Client: I want to understand what makes a small binder better against one protein, a DUF3293 domain-containing protein from Deinococcus. Its sequence is: MSTERRDELRAVFLAASYGTARERLGLSRTAVGAAPPSWAQGGETWAILTAWNPGAAQRDRAANETDQRRLELRVIWEGQAFLHGVNGEGEWAEPSLIVLGASWTQARDWAAEFEQAAALWGQGARAALVWPGTDGPAAEDRCWTVPLWPVPDNLDRV
The 66-residue minibinder we start from is: GYEDLTPEERRAVDRIYERLESYVKQTGGKNKDVVKLYNVLKRRNVSDLGVLKVALDMAEASLRAQ

Predicted starting complex, target first:
């Protein structure tokens, strides 16, 4: 991947939303407003991956759904738990997996295996875009998870 | 989960597990990928037909390669 292409994708990925359908997260270059997602309140590691549109090329829905199931099976094969997630919003949204306990190396290797330019990895609220690289060393762009809208707190406040 | 499936979906899930189990027996447990595949799916009680269909394809491809 060219440097110019990576710079374009970096801006898009840093501006996207992540998380489950109910829990939406943004990414910030600073820790201001950062909070760990619900699955990492104890500083747990995690990764967010998709198998949709490998090589950033659109294709039919059936092929995307099949590859997303292959990703799910790969995570099951490795013995790891996951949540179903969504990357992005609206008509551009893609299904993702939030893999609990994932290592930085797993995020890199799975992104490469499924021909994704990057994966999101994290530990608590600290996160990174992980770029596996095609013909050079892997790289990362550090960031922080930020809740995009207030988490409902109407559970028993009496 | 399995209990939330229609009867037709449950039959499809059951048939896939039966096919995977038969592949394990057919190879006498010697195809390690097929054995692991069956075991990880059973342990988690996977009932998503999309995942199970991909798993069946993977098992059948492994059988052809041996």
């Amino acid at each position: 991947m060219s440097t110019e292409r990576r710079d374009e994708l970096r801006a898009v990925f840093l501006a996207a939303s992540y998380g489950t359908a109910r829990e939406r997260l943004g990414l910030s270059r600073t820790a201001v407003g950062a909070a760990p997602p619900s699955w990492a309140q104890g500083g747990e590691t995690w990764a967010i991956l998709t198998a949709w549109n490998p090589g950033a090329a659109q294709r039919d829905r059936a092929a995307n759904e099949t590859d997303q199931r292959r990703l799910e099976l790969r995570v099951i094969w490795e013995g790891q738990a996951f949540l179903h997630g969504v990357n992005g919003e609206g008509e551009w949204a893609e299904p993702s997996l939030i893999v609990l306990g994932a290592s930085w190396t797993q995020a890199r290797d799975w992104a490469a295996e499924f021909e994704q330019a990057a994966a999101l990895w994290g530990q608590g609220a600290r996160a990174a875009l992980v770029w596996p690289g095609t013909d050079g060393p892997a790289a990362e762009d550090r960031c922080w998870t930020v809740p995009l809208w207030p988490v409902p707190d109407n559970l028993d406040r009496v | 989960g399995y209990e939330d499936l229609t009867p037709e979906e449950r039959r499809a899930v059951d048939r896939i597990y039966e096919r995977l189990e038969s592949y394990v027996k057919q190879t006498g447990g010697k195809n390690k990928d097929v054995v692991k595949l069956y075991n990880v799916l059973k342990r988690r009680n996977v009932s998503d037909l999309g995942v199970l269909k991909v798993a069946l394809d993977m098992a059948e491809a492994s059988l052809r390669a041996q």
How does that design sit on the target?

Consultant: Two of its helices lie against one target helix, running roughly from T66 to W77, and the loop just after it. On the binder's helix 2, D33, K36 and L37 pack against the target's W77, and L37 also reaches L73. K36 adds a hydrogen bond to W77's backbone. V40 and R44 pack on I76, and R44 hydrogen-bonds to the backbone of G79 and Q80. In the binder's loop, D48 forms a salt bridge with R69. On helix 3, V51 meets R69, E72 and L73, V54 meets R70, A55 meets L73 and M58 meets W77. All of this is computed: a structure prediction model's interface score stands in for binding, and nothing has been tested in the lab.

Client: Round one makes two substitutions, K36L and V54I. K36 holds W77 by packing and a hydrogen bond, and V54 packs on R70. Claim: this variant is predicted to bind better than the baseline. Agree or disagree?

Consultant: Disagree; it is predicted to bind far worse, so the starting design remains the baseline. The model no longer places the binder with confidence, so there are no new contacts to read. Leucine cannot make lysine's hydrogen bond, which may contribute, but the two changes are not separated.

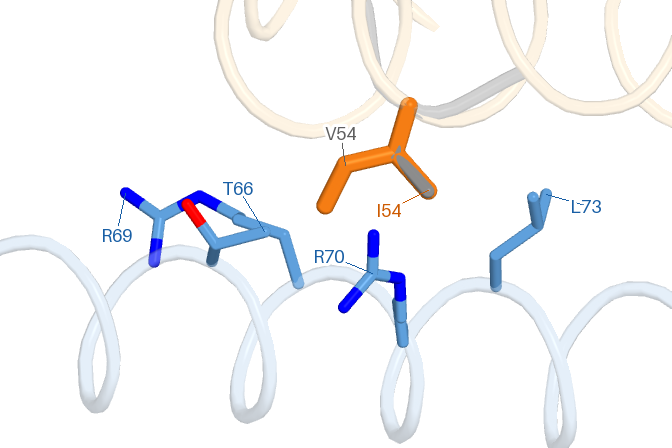
V54I laid onto the earlier design's pose, old side chain gray, new one orange, with target residues T66, R69, R70 and L73 in blue. Only one of the repeated predictions is pictured each time, with dashes for its possible hydrogen bonds; the text goes by what most predictions agree on, which may be fewer bonds.

Client: Round two combines L41M, D48F and M58L. L41 makes only slight contact with L73, D48 is salt-bridged to R69, and M58 packs on W77. Is predicted binding up, down or flat?

Consultant: Down, and by a large margin; the baseline stands. Again the predicted pose is too uncertain to give contacts. A large, greasy phenylalanine is probably a poor replacement for a charged residue facing R69, though any of the three could be at fault.

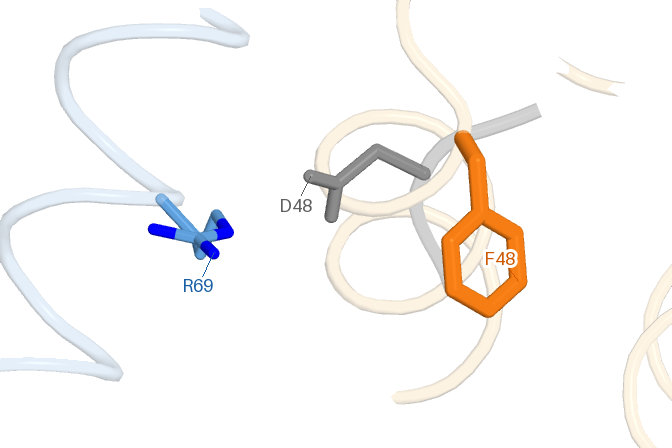
D48F laid onto the earlier design's pose, beside the target's R69.

Client: Round three is a single substitution, N45R, in the loop after helix 2. N45 has no steady contact with the target. Should I expect predicted binding to stay intact, or change?

Consultant: Change, for the better. N45R is carried forward as the new baseline. R45 has no steady target contact either, so the contacts don't explain the gain.

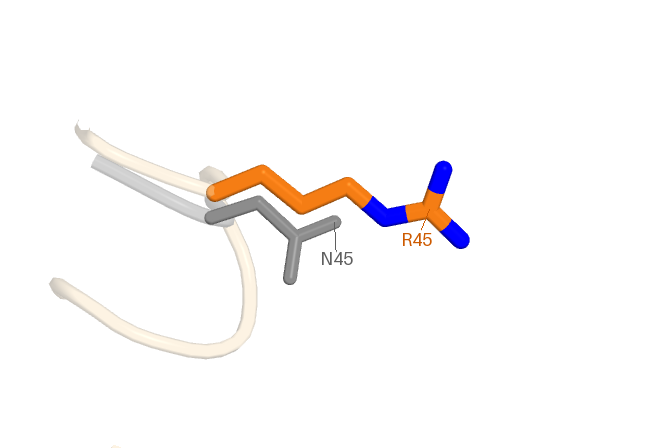
N45R in the binder's loop, with no target residue close enough to be drawn.

Client: Round four adds R43K and M58E. R43 touches nothing steadily, while M58 packs on W77. What is the verdict?

Consultant: Beneficial, by prediction, and both substitutions join the baseline. K43 still makes no steady contact, but E58 now forms a salt bridge with R74. Trading grease for a negative charge beside a positive one is the likely reason, though M58E is not tested alone.

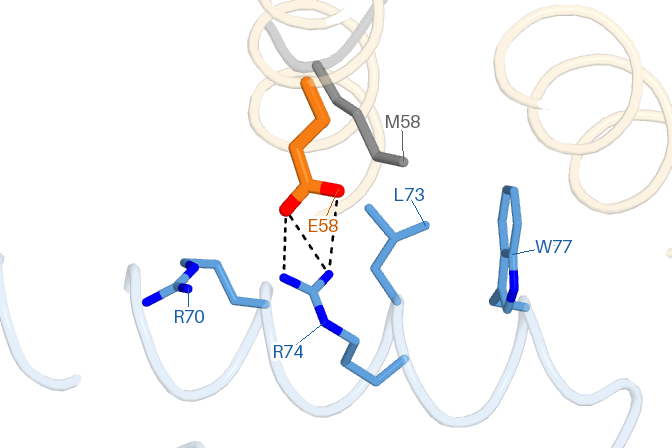
M58E on helix 3, with target residues R70, L73, R74 and W77.

Client: Round five is V54F alone. V54 packs on R70 from helix 3. Describe the change in predicted affinity.

Consultant: Predicted affinity falls steeply, and V54 stays in the baseline. The model finds no pose it trusts, so F54's contacts are unknown. Phenylalanine is much bulkier than valine, and there may be no room for it here.

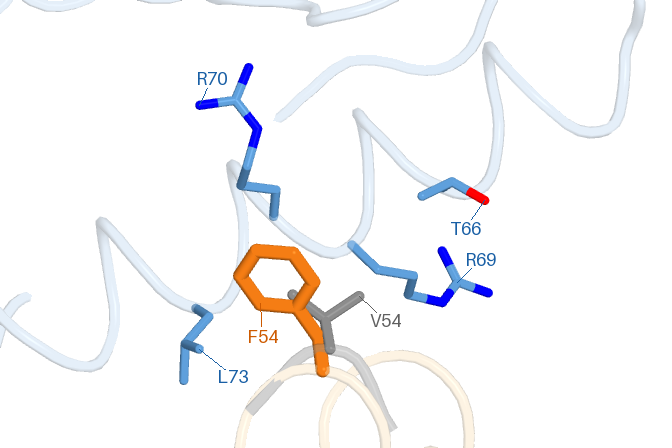
V54F on helix 3, near target residues T66, R69, R70 and L73.

Client: Round six changes three aspartates: D33V, D48N and D57E. D33 packs on W77. D48 pairs with R69 but also sits close to E72, which carries the same charge. D57 has no steady contact. Claim: the new variant is predicted to be the better binder. Agree or disagree?

Consultant: Agree, it is predicted to bind better, and all three are carried forward. V33 still packs on W77. N48 keeps only a light touch on R69, losing the salt bridge but also the like charge near E72. E57 gains a salt bridge with R70, and E58 now reaches R70 too. The extra pairing with arginine plausibly helps, but no single change can take the credit.

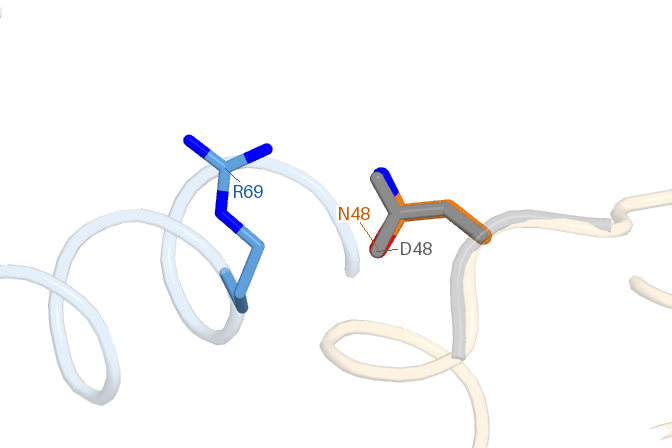
D48N in the binder's loop, beside the target's R69.

Client: Round seven tries N48S, G50D and V54F together. N48 and G50 each touch R69 only lightly, and V54 packs on R70. Up, down or flat?

Consultant: Down, and far down, in the prediction; the baseline is unchanged. No reliable pose comes back. F54 is already predicted to be costly by itself, so its bulk may be enough to explain this, which leaves S48 and D50 unjudged.

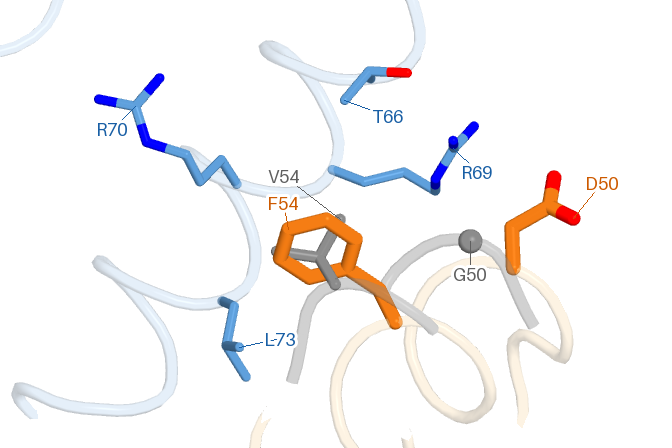
V54F and G50D, with target residues T66, R69, R70 and L73.

Client: Round eight pairs V33L with K36E. Both old residues pack on W77, and K36 also hydrogen-bonds to its backbone. Does predicted binding stay intact, or change?

Consultant: It changes, much for the worse, and neither substitution is kept. Yet L33 and E36 both still pack on W77, E36 still hydrogen-bonds to that residue, and V46 even picks up packing on I76. The contacts don't account for the drop.

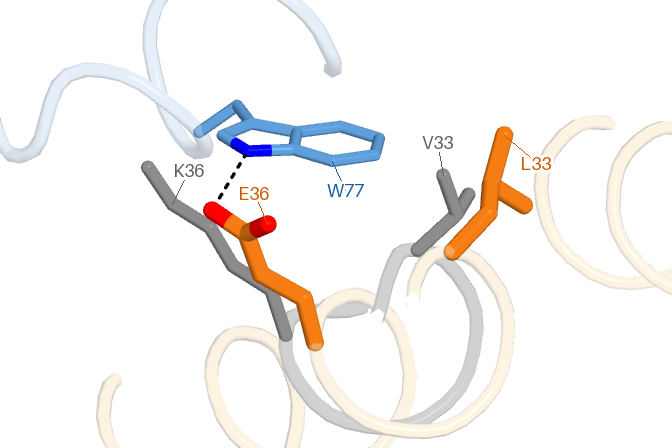
K36E and V33L on helix 2, around the target's W77.

Client: Round nine is N48Q, in the loop. N48 only grazes R69. Verdict?

Consultant: Neutral: predicted binding is about the same, and N48 stays in the baseline. Q48 grazes R69 just as lightly. The two side chains share the same polar, uncharged chemistry, which probably explains why little changes.

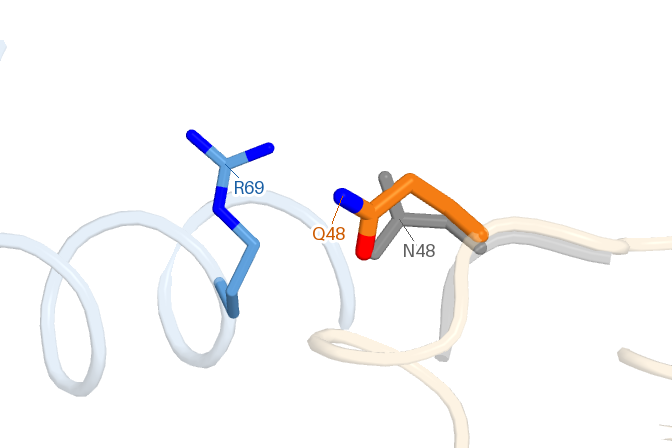
N48Q in the binder's loop, beside the target's R69.

Client: Round ten trims one side chain, L37V. L37 packs on both L73 and W77. What happens to predicted affinity?

Consultant: Predicted affinity drops sharply, so L37 stays. V37 still packs on W77 but no longer on L73, and V33 loses its own packing on W77. Valine is smaller than leucine, and likely too small to cover both target residues.

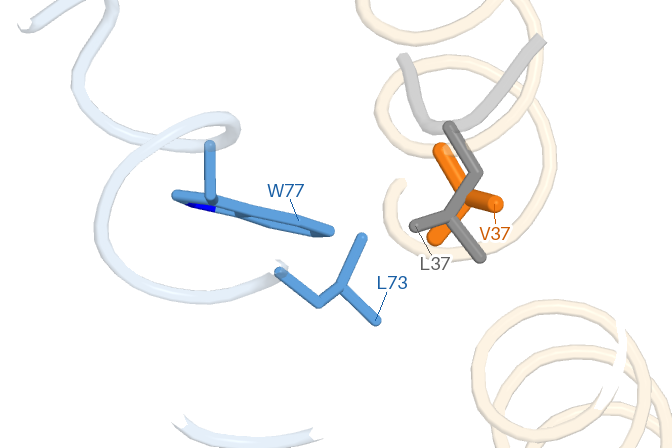
L37V on helix 2, with target residues L73 and W77.

Client: Round eleven combines K36D, R44V and E58Y. K36 holds W77 as before. R44 packs on I76 and F82 and hydrogen-bonds to the backbone of Q80. E58 is salt-bridged to R70 and R74. Claim: this variant is predicted to outbind the baseline. Agree or disagree?

Consultant: Disagree; the prediction is far worse, and the baseline holds. D36 packs on W77 without the hydrogen bond, V44 keeps only I76, and Y58 has no steady contact. V46 gains packing on I76, while V33 loses W77. The loss of polar and charged contacts is the likely cause, shared among the three in unknown proportion.

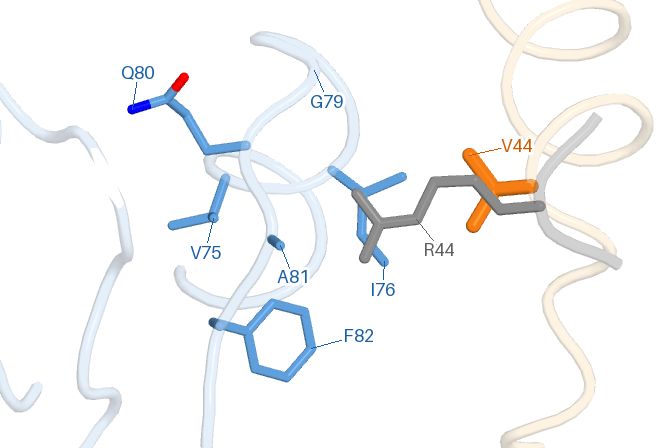
R44V on helix 2, near target residues V75, I76, G79, Q80, A81 and F82.

Client: Round twelve makes A55G and E58R. A55 packs on L73, and E58 pairs with R70 and R74. Up, down or flat?

Consultant: Down, again by a wide margin in the prediction, and neither is adopted. No confident placement emerges. R58 would put a positive charge where the target already has two, so repulsion is a fair suspicion, but A55G could also contribute.

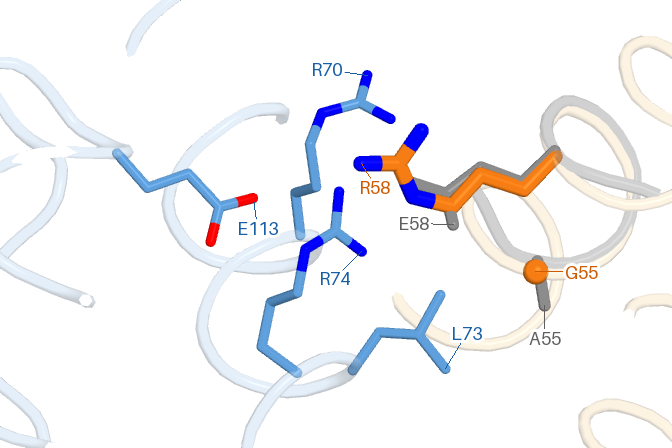
E58R and A55G laid onto the earlier design's pose, with target residues R70, L73, R74 and E113.

Client: Round thirteen brings K36Y, V40M and V51Y. K36 holds W77, V40 packs on I76, and V51 packs on R69, E72 and L73. Is predicted binding left intact, or changed?

Consultant: Changed, greatly for the worse; the baseline remains. The modelled pose can't be relied on, so the new contacts are unknown. Tyrosine is far larger than valine and may crowd position 51, but the round doesn't isolate it.

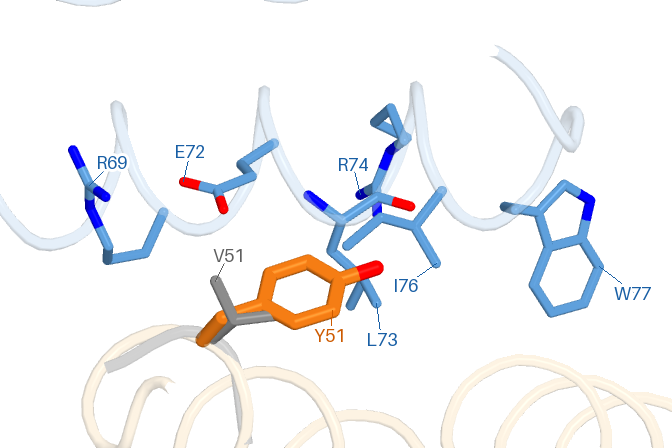
V51Y laid onto the earlier design's pose, with target residues R69, E72, L73, R74, I76 and W77.

Client: Round fourteen is G50S, at the start of helix 3. G50 lightly touches R69. Verdict?

Consultant: Detrimental, and strongly so, in the prediction; G50 is retained. S50 actually packs on R69 more fully, but V51 loses its packing on L73. That lost greasy contact probably matters more than the one gained.

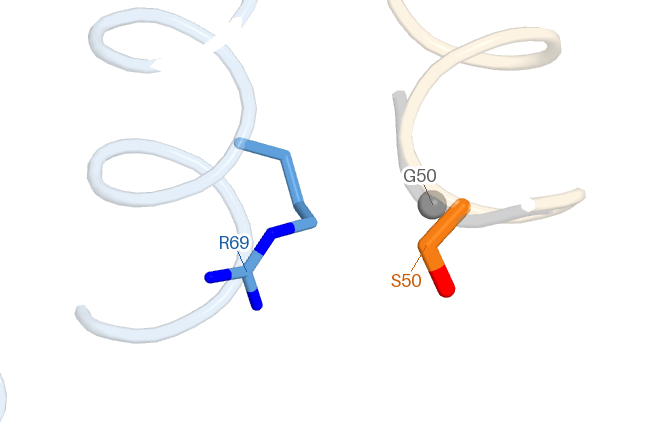
G50S at the start of helix 3, beside the target's R69.

Client: Round fifteen joins K36I and A55L. K36 packs on W77 and hydrogen-bonds to its backbone, and A55 packs on L73. Describe the change in predicted affinity.

Consultant: Predicted affinity falls a long way, and the baseline stays put. There is no dependable pose to read. Isoleucine, being greasy, cannot replace lysine's hydrogen bond, though the larger leucine at 55 may be equally to blame.

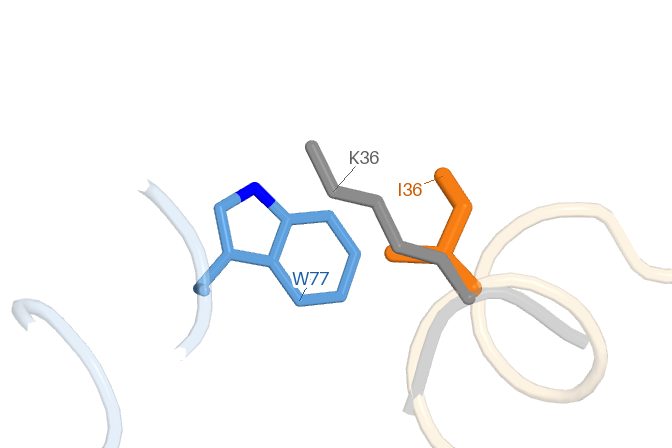
K36I laid onto the earlier design's pose, beside the target's W77.

Client: Round sixteen changes L37G, R44F and A55T. L37 packs on L73 and W77, R44 on I76 and F82 with a hydrogen bond to Q80's backbone, and A55 on L73. Claim: it is predicted to beat the baseline. Agree or disagree?

Consultant: Disagree; it is predicted to bind far worse and is not adopted. The model can't settle on a pose. Glycine removes the whole greasy side chain at 37, where even valine is predicted to be costly, so that is a likely contributor among the three.

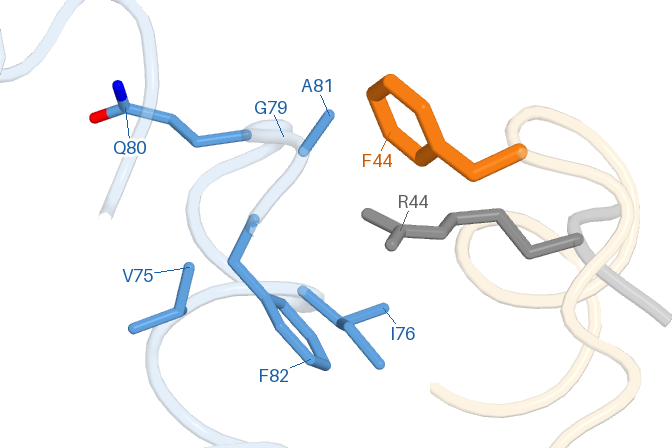
R44F on helix 2, near target residues V75, I76, G79, Q80, A81 and F82.

Client: Which design comes out on top, then?

Consultant: The one from round six, carrying D33V, R43K, N45R, D48N, D57E and M58E. It is predicted to bind far better than the starting design, and its modelled interface is confident. Its sequence is: GYEDLTPEERRAVDRIYERLESYVKQTGGKNKVVVKLYNVLKKRRVSNLGVLKVALEEAEASLRAQ

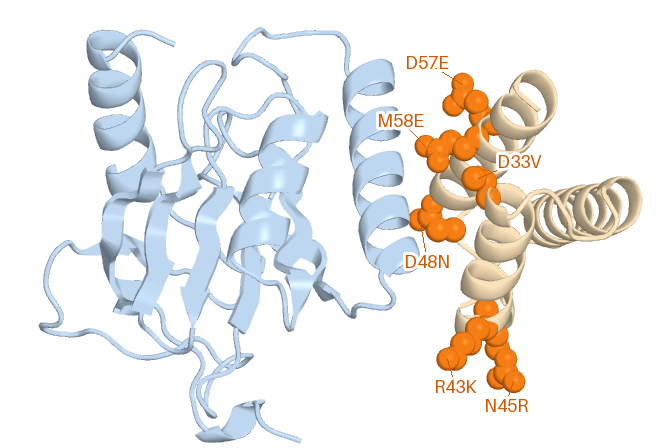
The whole final complex, target pale blue and binder pale orange, with the side chains that differ from the start as orange spheres.

Client: What does this target want from a binder?

Consultant: The predictions favor a greasy face on helix 2 and a partly acidic one on helix 3. L37 should stay leucine, to cover L73 and W77; shortening it is costly even alone. V33 and V40 add greasy packing on W77 and I76. K36 and R44 pair packing with hydrogen bonds to the target's backbone. Every replacement tried at either one fails, but always in company, so their individual worth is unproven.

On helix 3, keep V54 no bulkier than valine as far as we can tell: phenylalanine fails alone, while isoleucine is tried only alongside K36L. Keep G50, since even serine is costly. V51 and A55 look best as small greasy residues, though their replacements are never tested singly. Glutamates at 57 and 58 suit the arginines R70 and R74; avoid a positive charge at 58, with the caution that this too comes from a combined round. At 48, asparagine and glutamine are interchangeable, so a salt bridge to R69 doesn't seem essential. And N45R helps without touching the target, a reminder that contacts alone don't explain every prediction.